# Side-chain edits in a minibinder against a colicin D immunity protein domain

The binder covers a surface of helices and loops on a colicin D immunity protein domain-containing protein from *Acrocarpospora phusangensis*. This surface combines arginines, aspartates, hydrophobic side chains and exposed backbone.

Target sequence: MTRDGDPQDWRRLRLAWACPAQVPSGTGVARQFELMNLLVQGKISTPAFARDWLSARRTSLDNGERLRESFERAMNNVFYLLDNYSIDPSLRNPSDVSDEALIEGVRYALEDLSALDGKYRDS

Starting binder, 63 residues: MTAEEALEKIKKLAEKMKNEDKEEAYNTVSDELRKLKKKAGISKEEFKKAMEAFSLFIDELYQ

Predicted starting complex, target first:
């Protein structure tokens, strides 16, 4: 099995990816991972991140993309942050996830994902 | 905040997105309305009315 297989190959084979290195380009999960890196690099605003990451999540679900437990948990942690984050400042409460808290939570998720690459990329 | 106030804020947000893809804008604004329902304690019944009104508004906005 190749790590760079056609996105349609993983769907046909019912594969669940264990780490980011296993994720084919052009998938919703690949887009989510890209957006997380853009956010922590300061290359995308937090409202734009929130919109685009959730859109990519919908794509991943529509495509039937599957993640192993630890990978899925890291992504769910980001989703839960976004579930408490408003893209419009006029709608925010003091108890909402702040821009800064969102960025930090995404940084922690990326650290978890990096550890998964170390564990699974060559195994 | 009331359901009517929430709906008005959400309509303003949707208007900012009127040049975007309808489905993407609808999904984004619907997410924001759901979060607002949760924070403002809007009842299930009032939320249902707000979602119905919003759906009509978004259909008209993209006509």
């Amino acid at each position: 099995m190749t790590r760079d297989g056609d996105p349609q190959d993983w769907r046909r084979l019912r594969l669940a990816w264990a780490c980011p290195a296993q994720v084919p380009s052009g998938t919703g999960v690949a887009r989510q991972f890209e957006l997380m890196n853009l956010l922590v690099q300061g290359k995308i605003s937090t409202p734009a991140f929130a919109r685009d990451w959730l859109s990519a999540r919908r794509t991943s679900l529509d495509n039937g993309e599957r993640l192993r437990e630890s990978f899925e948990r890291a992504m769910n942690n980001v989703f839960y942050l976004l579930d408490n984050y408003s893209i419009d400042p006029s709608l925010r409460n003091p108890s909402d996830v702040s821009d800064e808290a969102l960025i930090e939570g995404v940084r922690y998720a990326l650290e978890d994902l990096s550890a998964l690459d170390g564990k699974y990329r060559d195994s | 905040m009331t359901a009517e106030e929430a709906l008005e804020k959400i309509k303003k947000l949707a208007e900012k997105m009127k040049n975007e893809d309808k489905e993407e804008a609808y999904n984004t604004v619907s997410d924001e309305l759901r979060k607002l329902k949760k924070k403002a304690g809007i009842s299930k019944e009032e939320f249902k009315k707000a979602m119905e009104a919003f759906s009509l508004f978004i259909d008209e906005l993209y006509q």

All structures and outcomes here come from computed predictions of the interface, with no affinity measured. Each variant is built on and compared with the baseline, the best design so far. Edits always refer to the binder.

## Helix 2 and the target's Leu82–Leu91 stretch

E32Y replaces a glutamate that hydrogen-bonds to target Ser86 and the Ile87 backbone, and also rests against Ile87. Predicted binding is sharply reduced. The variant cannot be placed reliably on the target, probably because a bulky phenol cannot reproduce the carboxylate's hydrogen bonds.

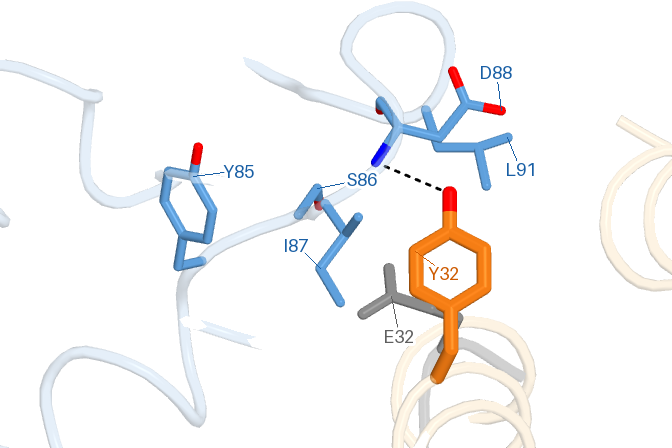
E32Y near target Ser86 and Ile87, with the old side chain in gray, the new one in orange and target residues in blue. The close-ups each come from a single predicted structure, whose polar contacts are dashed; some don't hold up in repeat predictions, and the text doesn't count them.

L36W enlarges a leucine that lies against target Leu91. The modelled interaction gets weaker, and the binding geometry becomes uncertain. Tryptophan keeps the hydrophobic character but may be too large for the space.

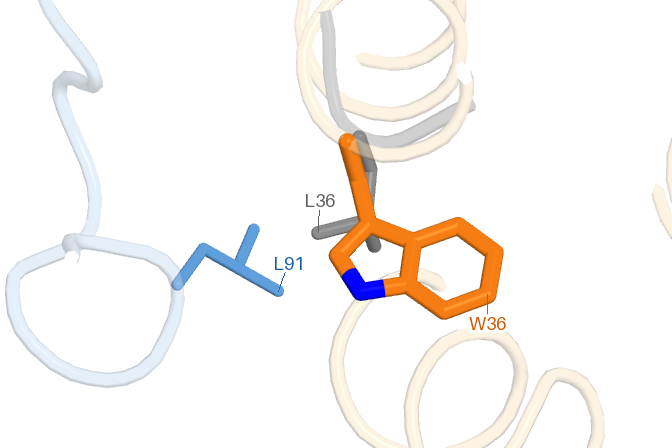
L36W beside target Leu91.

K35F removes a lysine that hydrogen-bonds to the backbone of target Leu82 and Tyr85 and lies along Asp83. A large drop in predicted binding follows, with no dependable arrangement of the complex. Phenylalanine cannot donate hydrogen bonds to backbone carbonyls, which likely explains the loss.

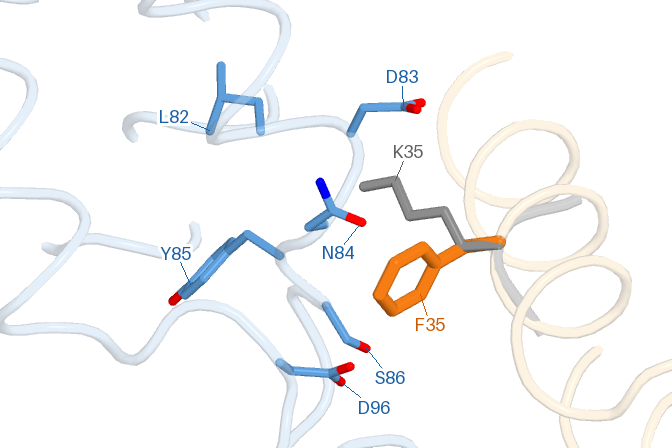
K35F laid onto the earlier design's pose, with target Leu82, Asp83 and Tyr85.

## The two target arginines and their surroundings

M17E changes a helix 1 methionine that leans on target Arg51. The modelled interaction becomes much weaker, and no trustworthy placement emerges. Although glutamate could pair with arginine, this position may need nonpolar bulk, and the new charge could repel binder Glu20.

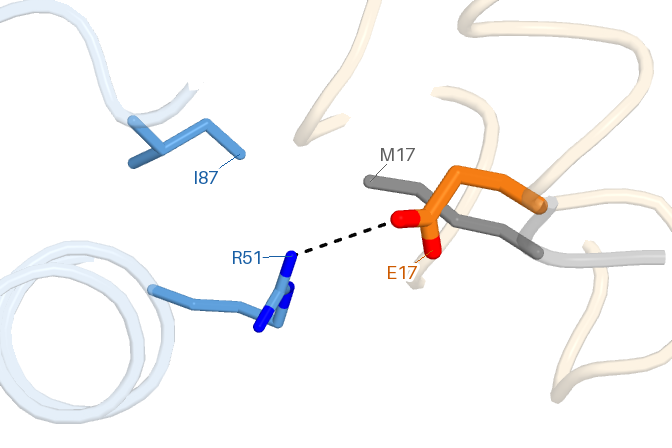
M17E near target Arg51 and Ile87.

K9I+D31E+E32K alters the binder's Lys9 contact with target Leu91, its Asp31 salt bridge to Arg58 and its Glu32 hydrogen bonds to Ser86 and Ile87. Predicted binding falls steeply, leaving the docking unresolved. Charge reversal at position 32 is a plausible cause, but the three effects cannot be separated.

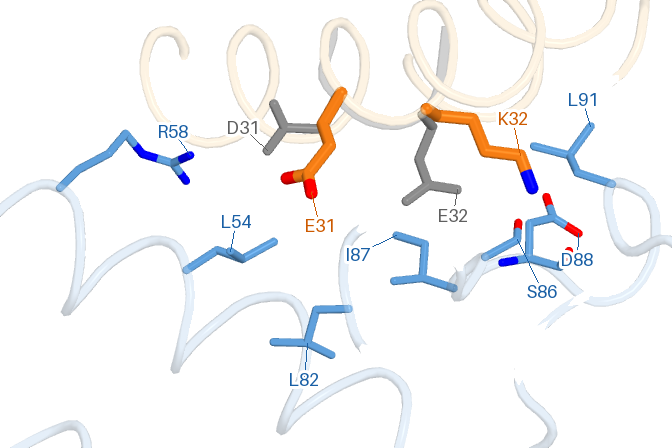
D31E and E32K laid onto the earlier design's pose, with target Arg58, Ser86 and Ile87.

T28D replaces a helix 2 threonine that touches target Arg51 and hydrogen-bonds to it. Predicted binding is improved, and this variant becomes the baseline. Asp28 keeps the contact and forms a salt bridge with Arg51, while binder Glu32 gains packing against target Ser86. The gain probably comes from turning a neutral hydrogen bond into a charge pair at a similar side-chain size.

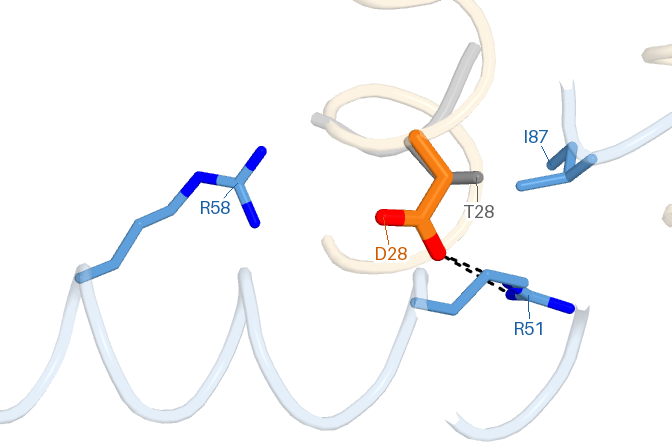
T28D with target Arg51, Arg58 and Ile87.

E23K reverses the charge of a helix 2 residue with no persistent target contact. The modelled interaction is far weaker, and the binder's position is poorly defined. Direct contacts do not explain this, though added positive charge may be unfavorable near the target's arginines.

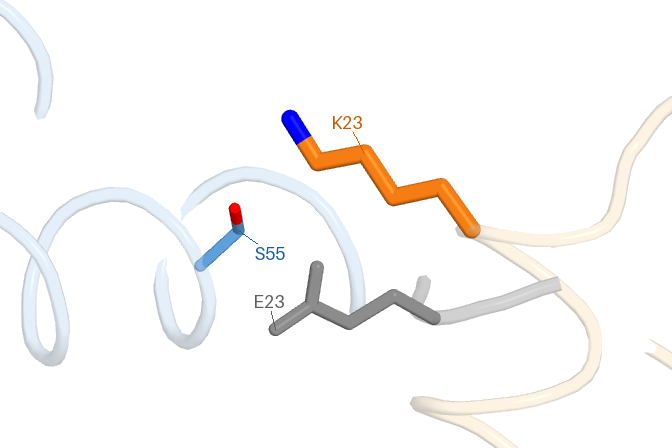
E23K laid onto the earlier design's pose, near target Ser55.

M17Y changes the methionine that, in this baseline, only grazes target Arg51. Predicted binding is essentially unchanged, so the edit is not kept. The tyrosine lies against both Arg51 and Ile87 of the target, but this wider contact brings no clear benefit by itself.

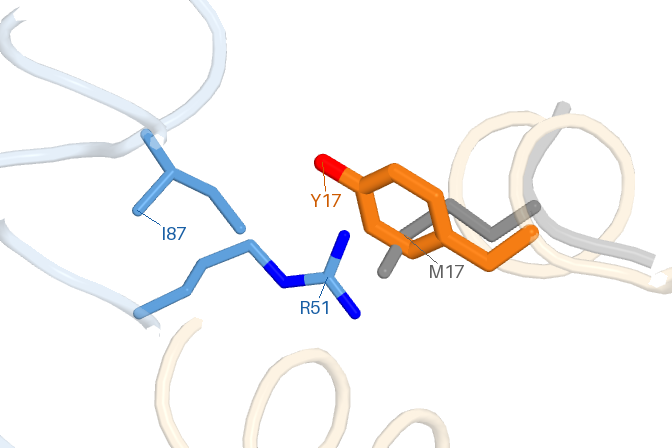
M17Y with target Arg51 and Ile87.

M17Y+N27Y+K44E pairs the same edit with changes to binder Asn27, which rests on target Arg58, and Lys44, a helix 3 residue without lasting target contact. The modelled interaction gets stronger, and all three edits join Asp28 in the baseline. Tyr17 again meets Arg51 and Ile87, Tyr27 lies against Arg58, and Glu44 makes no stable contact. Binder Asp31 loses its salt bridge to Arg58. Aromatic rings pack well against arginine, which may account for the gain, but this variant does not single out any edit.

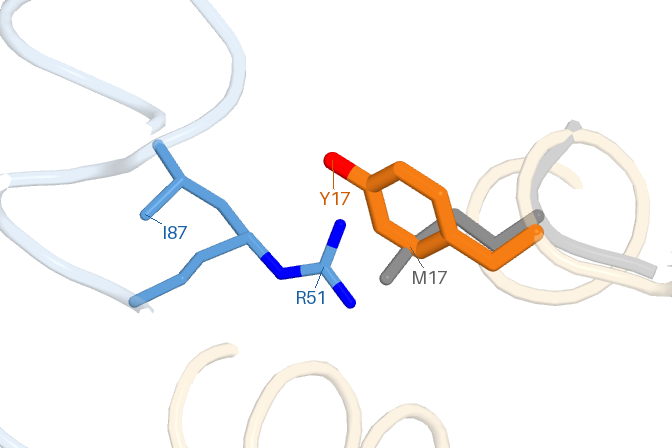
M17Y, from the three-edit variant, with target Arg51 and Ile87.

## The binder's first loop and the helices flanking it

N19G removes a loop side chain that has no regular contact with the target. Predicted binding stays about the same, and the baseline is retained. Gly19 makes no steady contact either, and binder Lys39 loses its packing against target Asp96. The asparagine appears to contribute little.

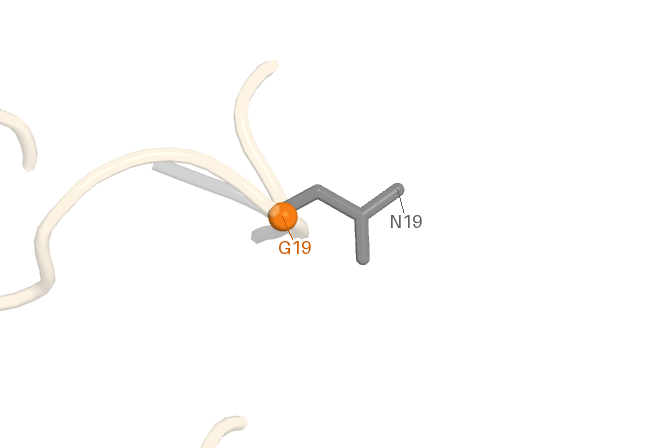
N19G, with no target residue close enough to be drawn.

E20Q+D28E+K39N changes both binder acids that form salt bridges with target Arg51, plus the lysine that pairs with Asp96 and hydrogen-bonds to the Leu91 backbone. Predicted binding is greatly reduced, and the model settles on no reliable complex. Two charges are removed and the third sits on a longer side chain, so any of these edits could be responsible.

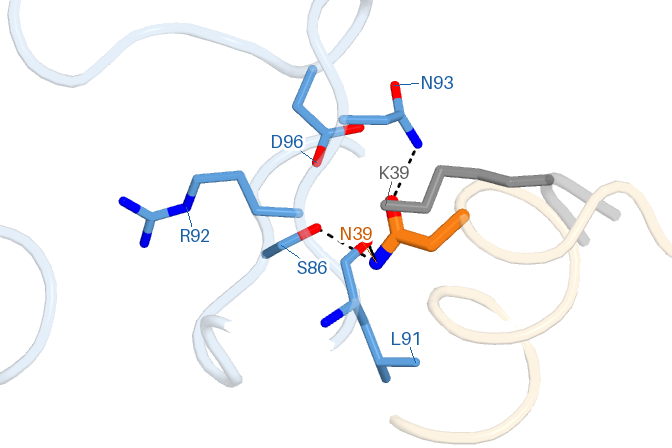
K39N with target Leu91, Asn93 and Asp96.

I10Y+Y27Q+D28L replaces binder Ile10, which just brushes target Leu91, Tyr27, which lies on Arg58, and Asp28, which pairs with Arg51. The modelled interaction weakens severely, with no credible docking. Losing contacts at both arginines is a likely reason, although the larger residue at position 10 could also interfere.

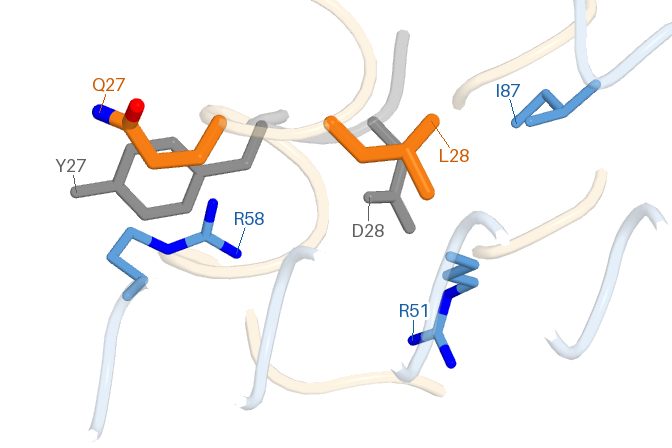
Y27Q and D28L with target Arg51, Arg58 and Ile87.

## The binder face from Arg51 to Asp88 of the target

E32I puts a hydrophobic residue in place of the glutamate that touches and hydrogen-bonds to target Ser86 and Ile87. The result is a large reduction in predicted binding and an uncertain placement. Together with the tyrosine and lysine variants, this suggests that the loop needs the carboxylate as a hydrogen-bond acceptor.

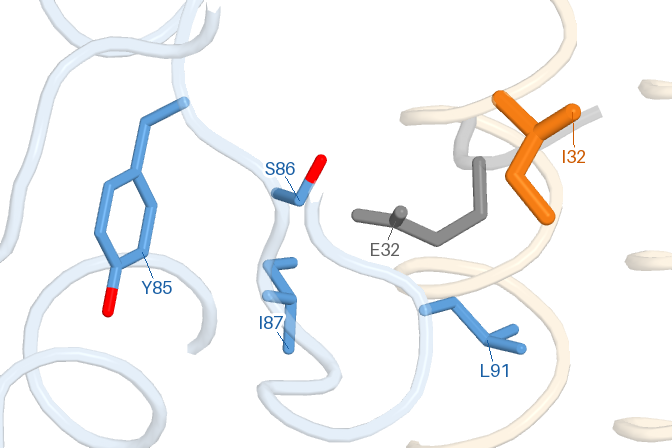
E32I with target Ser86 and Ile87.

Y27F removes only the hydroxyl from the ring lying on target Arg58. The modelled interaction is much weaker, and the complex is no longer well defined. The contacts do not explain this, since the tyrosine shows no hydrogen bond to the target. Polarity may matter here, as the original asparagine also supports a defined interface.

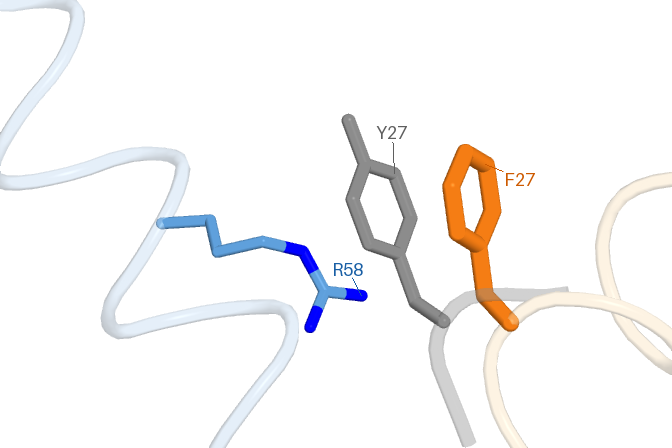
Y27F beside target Arg58.

Y17M restores methionine where tyrosine contacts target Arg51 and Ile87. Predicted binding drops sharply, and the binder has no dependable position. Tyr17 thus matters in this baseline, although it was neutral when introduced alone. Its packing may become necessary once Tyr27 and Glu44 are present and the Asp31 salt bridge is gone.

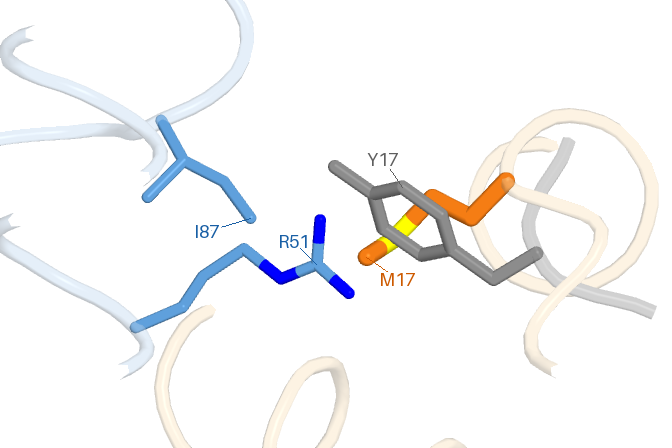
Y17M with target Arg51 and Ile87.

L13I+K16M+K38R changes binder Leu13, which touches target Asp88, Lys16, which forms a salt bridge with it, and Lys38, which pairs with Asp83 and hydrogen-bonds to Asn84. Predicted binding is much reduced, with no convincing arrangement of the chains. Methionine cannot maintain the Asp88 salt bridge, but the two conservative edits may also contribute.

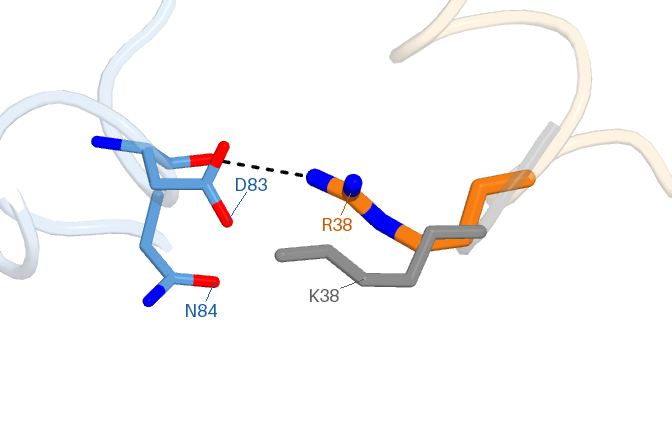
K38R with target Asp83 and Asn84.

## What the target wants from a binder

The best design carries M17Y+N27Y+T28D+K44E. Its interface is confidently modelled, and its predicted binding is greatly improved over the starting binder.

Final binder: MTAEEALEKIKKLAEKYKNEDKEEAYYDVSDELRKLKKKAGISEEEFKKAMEAFSLFIDELYQ

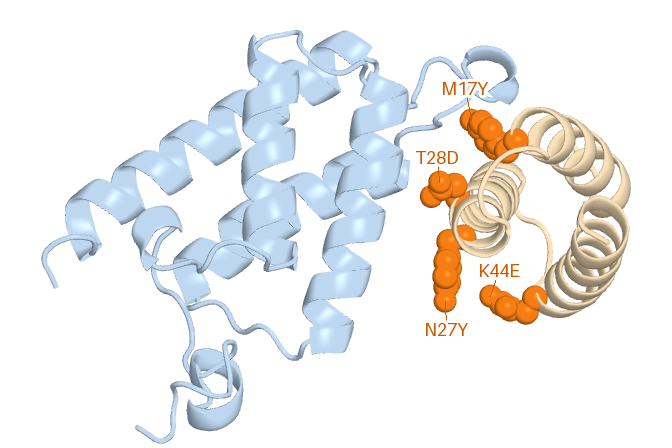
The final complex, with the target in pale blue, the binder in pale orange and side chains that differ from the start as orange spheres.

The predictions favor meeting the target's arginines with both acids and aromatic rings. Target Arg51 takes salt bridges from binder Glu20 and Asp28 and packing from Tyr17, while Arg58 lies against Tyr27. The two tyrosines are best kept together.

Along the target's loop, the predictions favor glutamate at binder position 32 for Ser86 and Ile87, lysine at 35 for the Leu82 and Tyr85 backbone, and leucine over tryptophan at 36. Basic binder residues complement the target's acids: Lys16 for Asp88, Arg34 and Lys38 for Asp83, and Lys39 for Asp96. These four are not tested individually.

The predictions disfavor hydrophobic or aromatic replacements for the hydrogen-bonding residues at 32 and 35, glutamate at 17, phenylalanine at 27 and lysine at 23. Lack of direct contact does not guarantee that a position is free to change, since N19G is tolerated and E23K is not.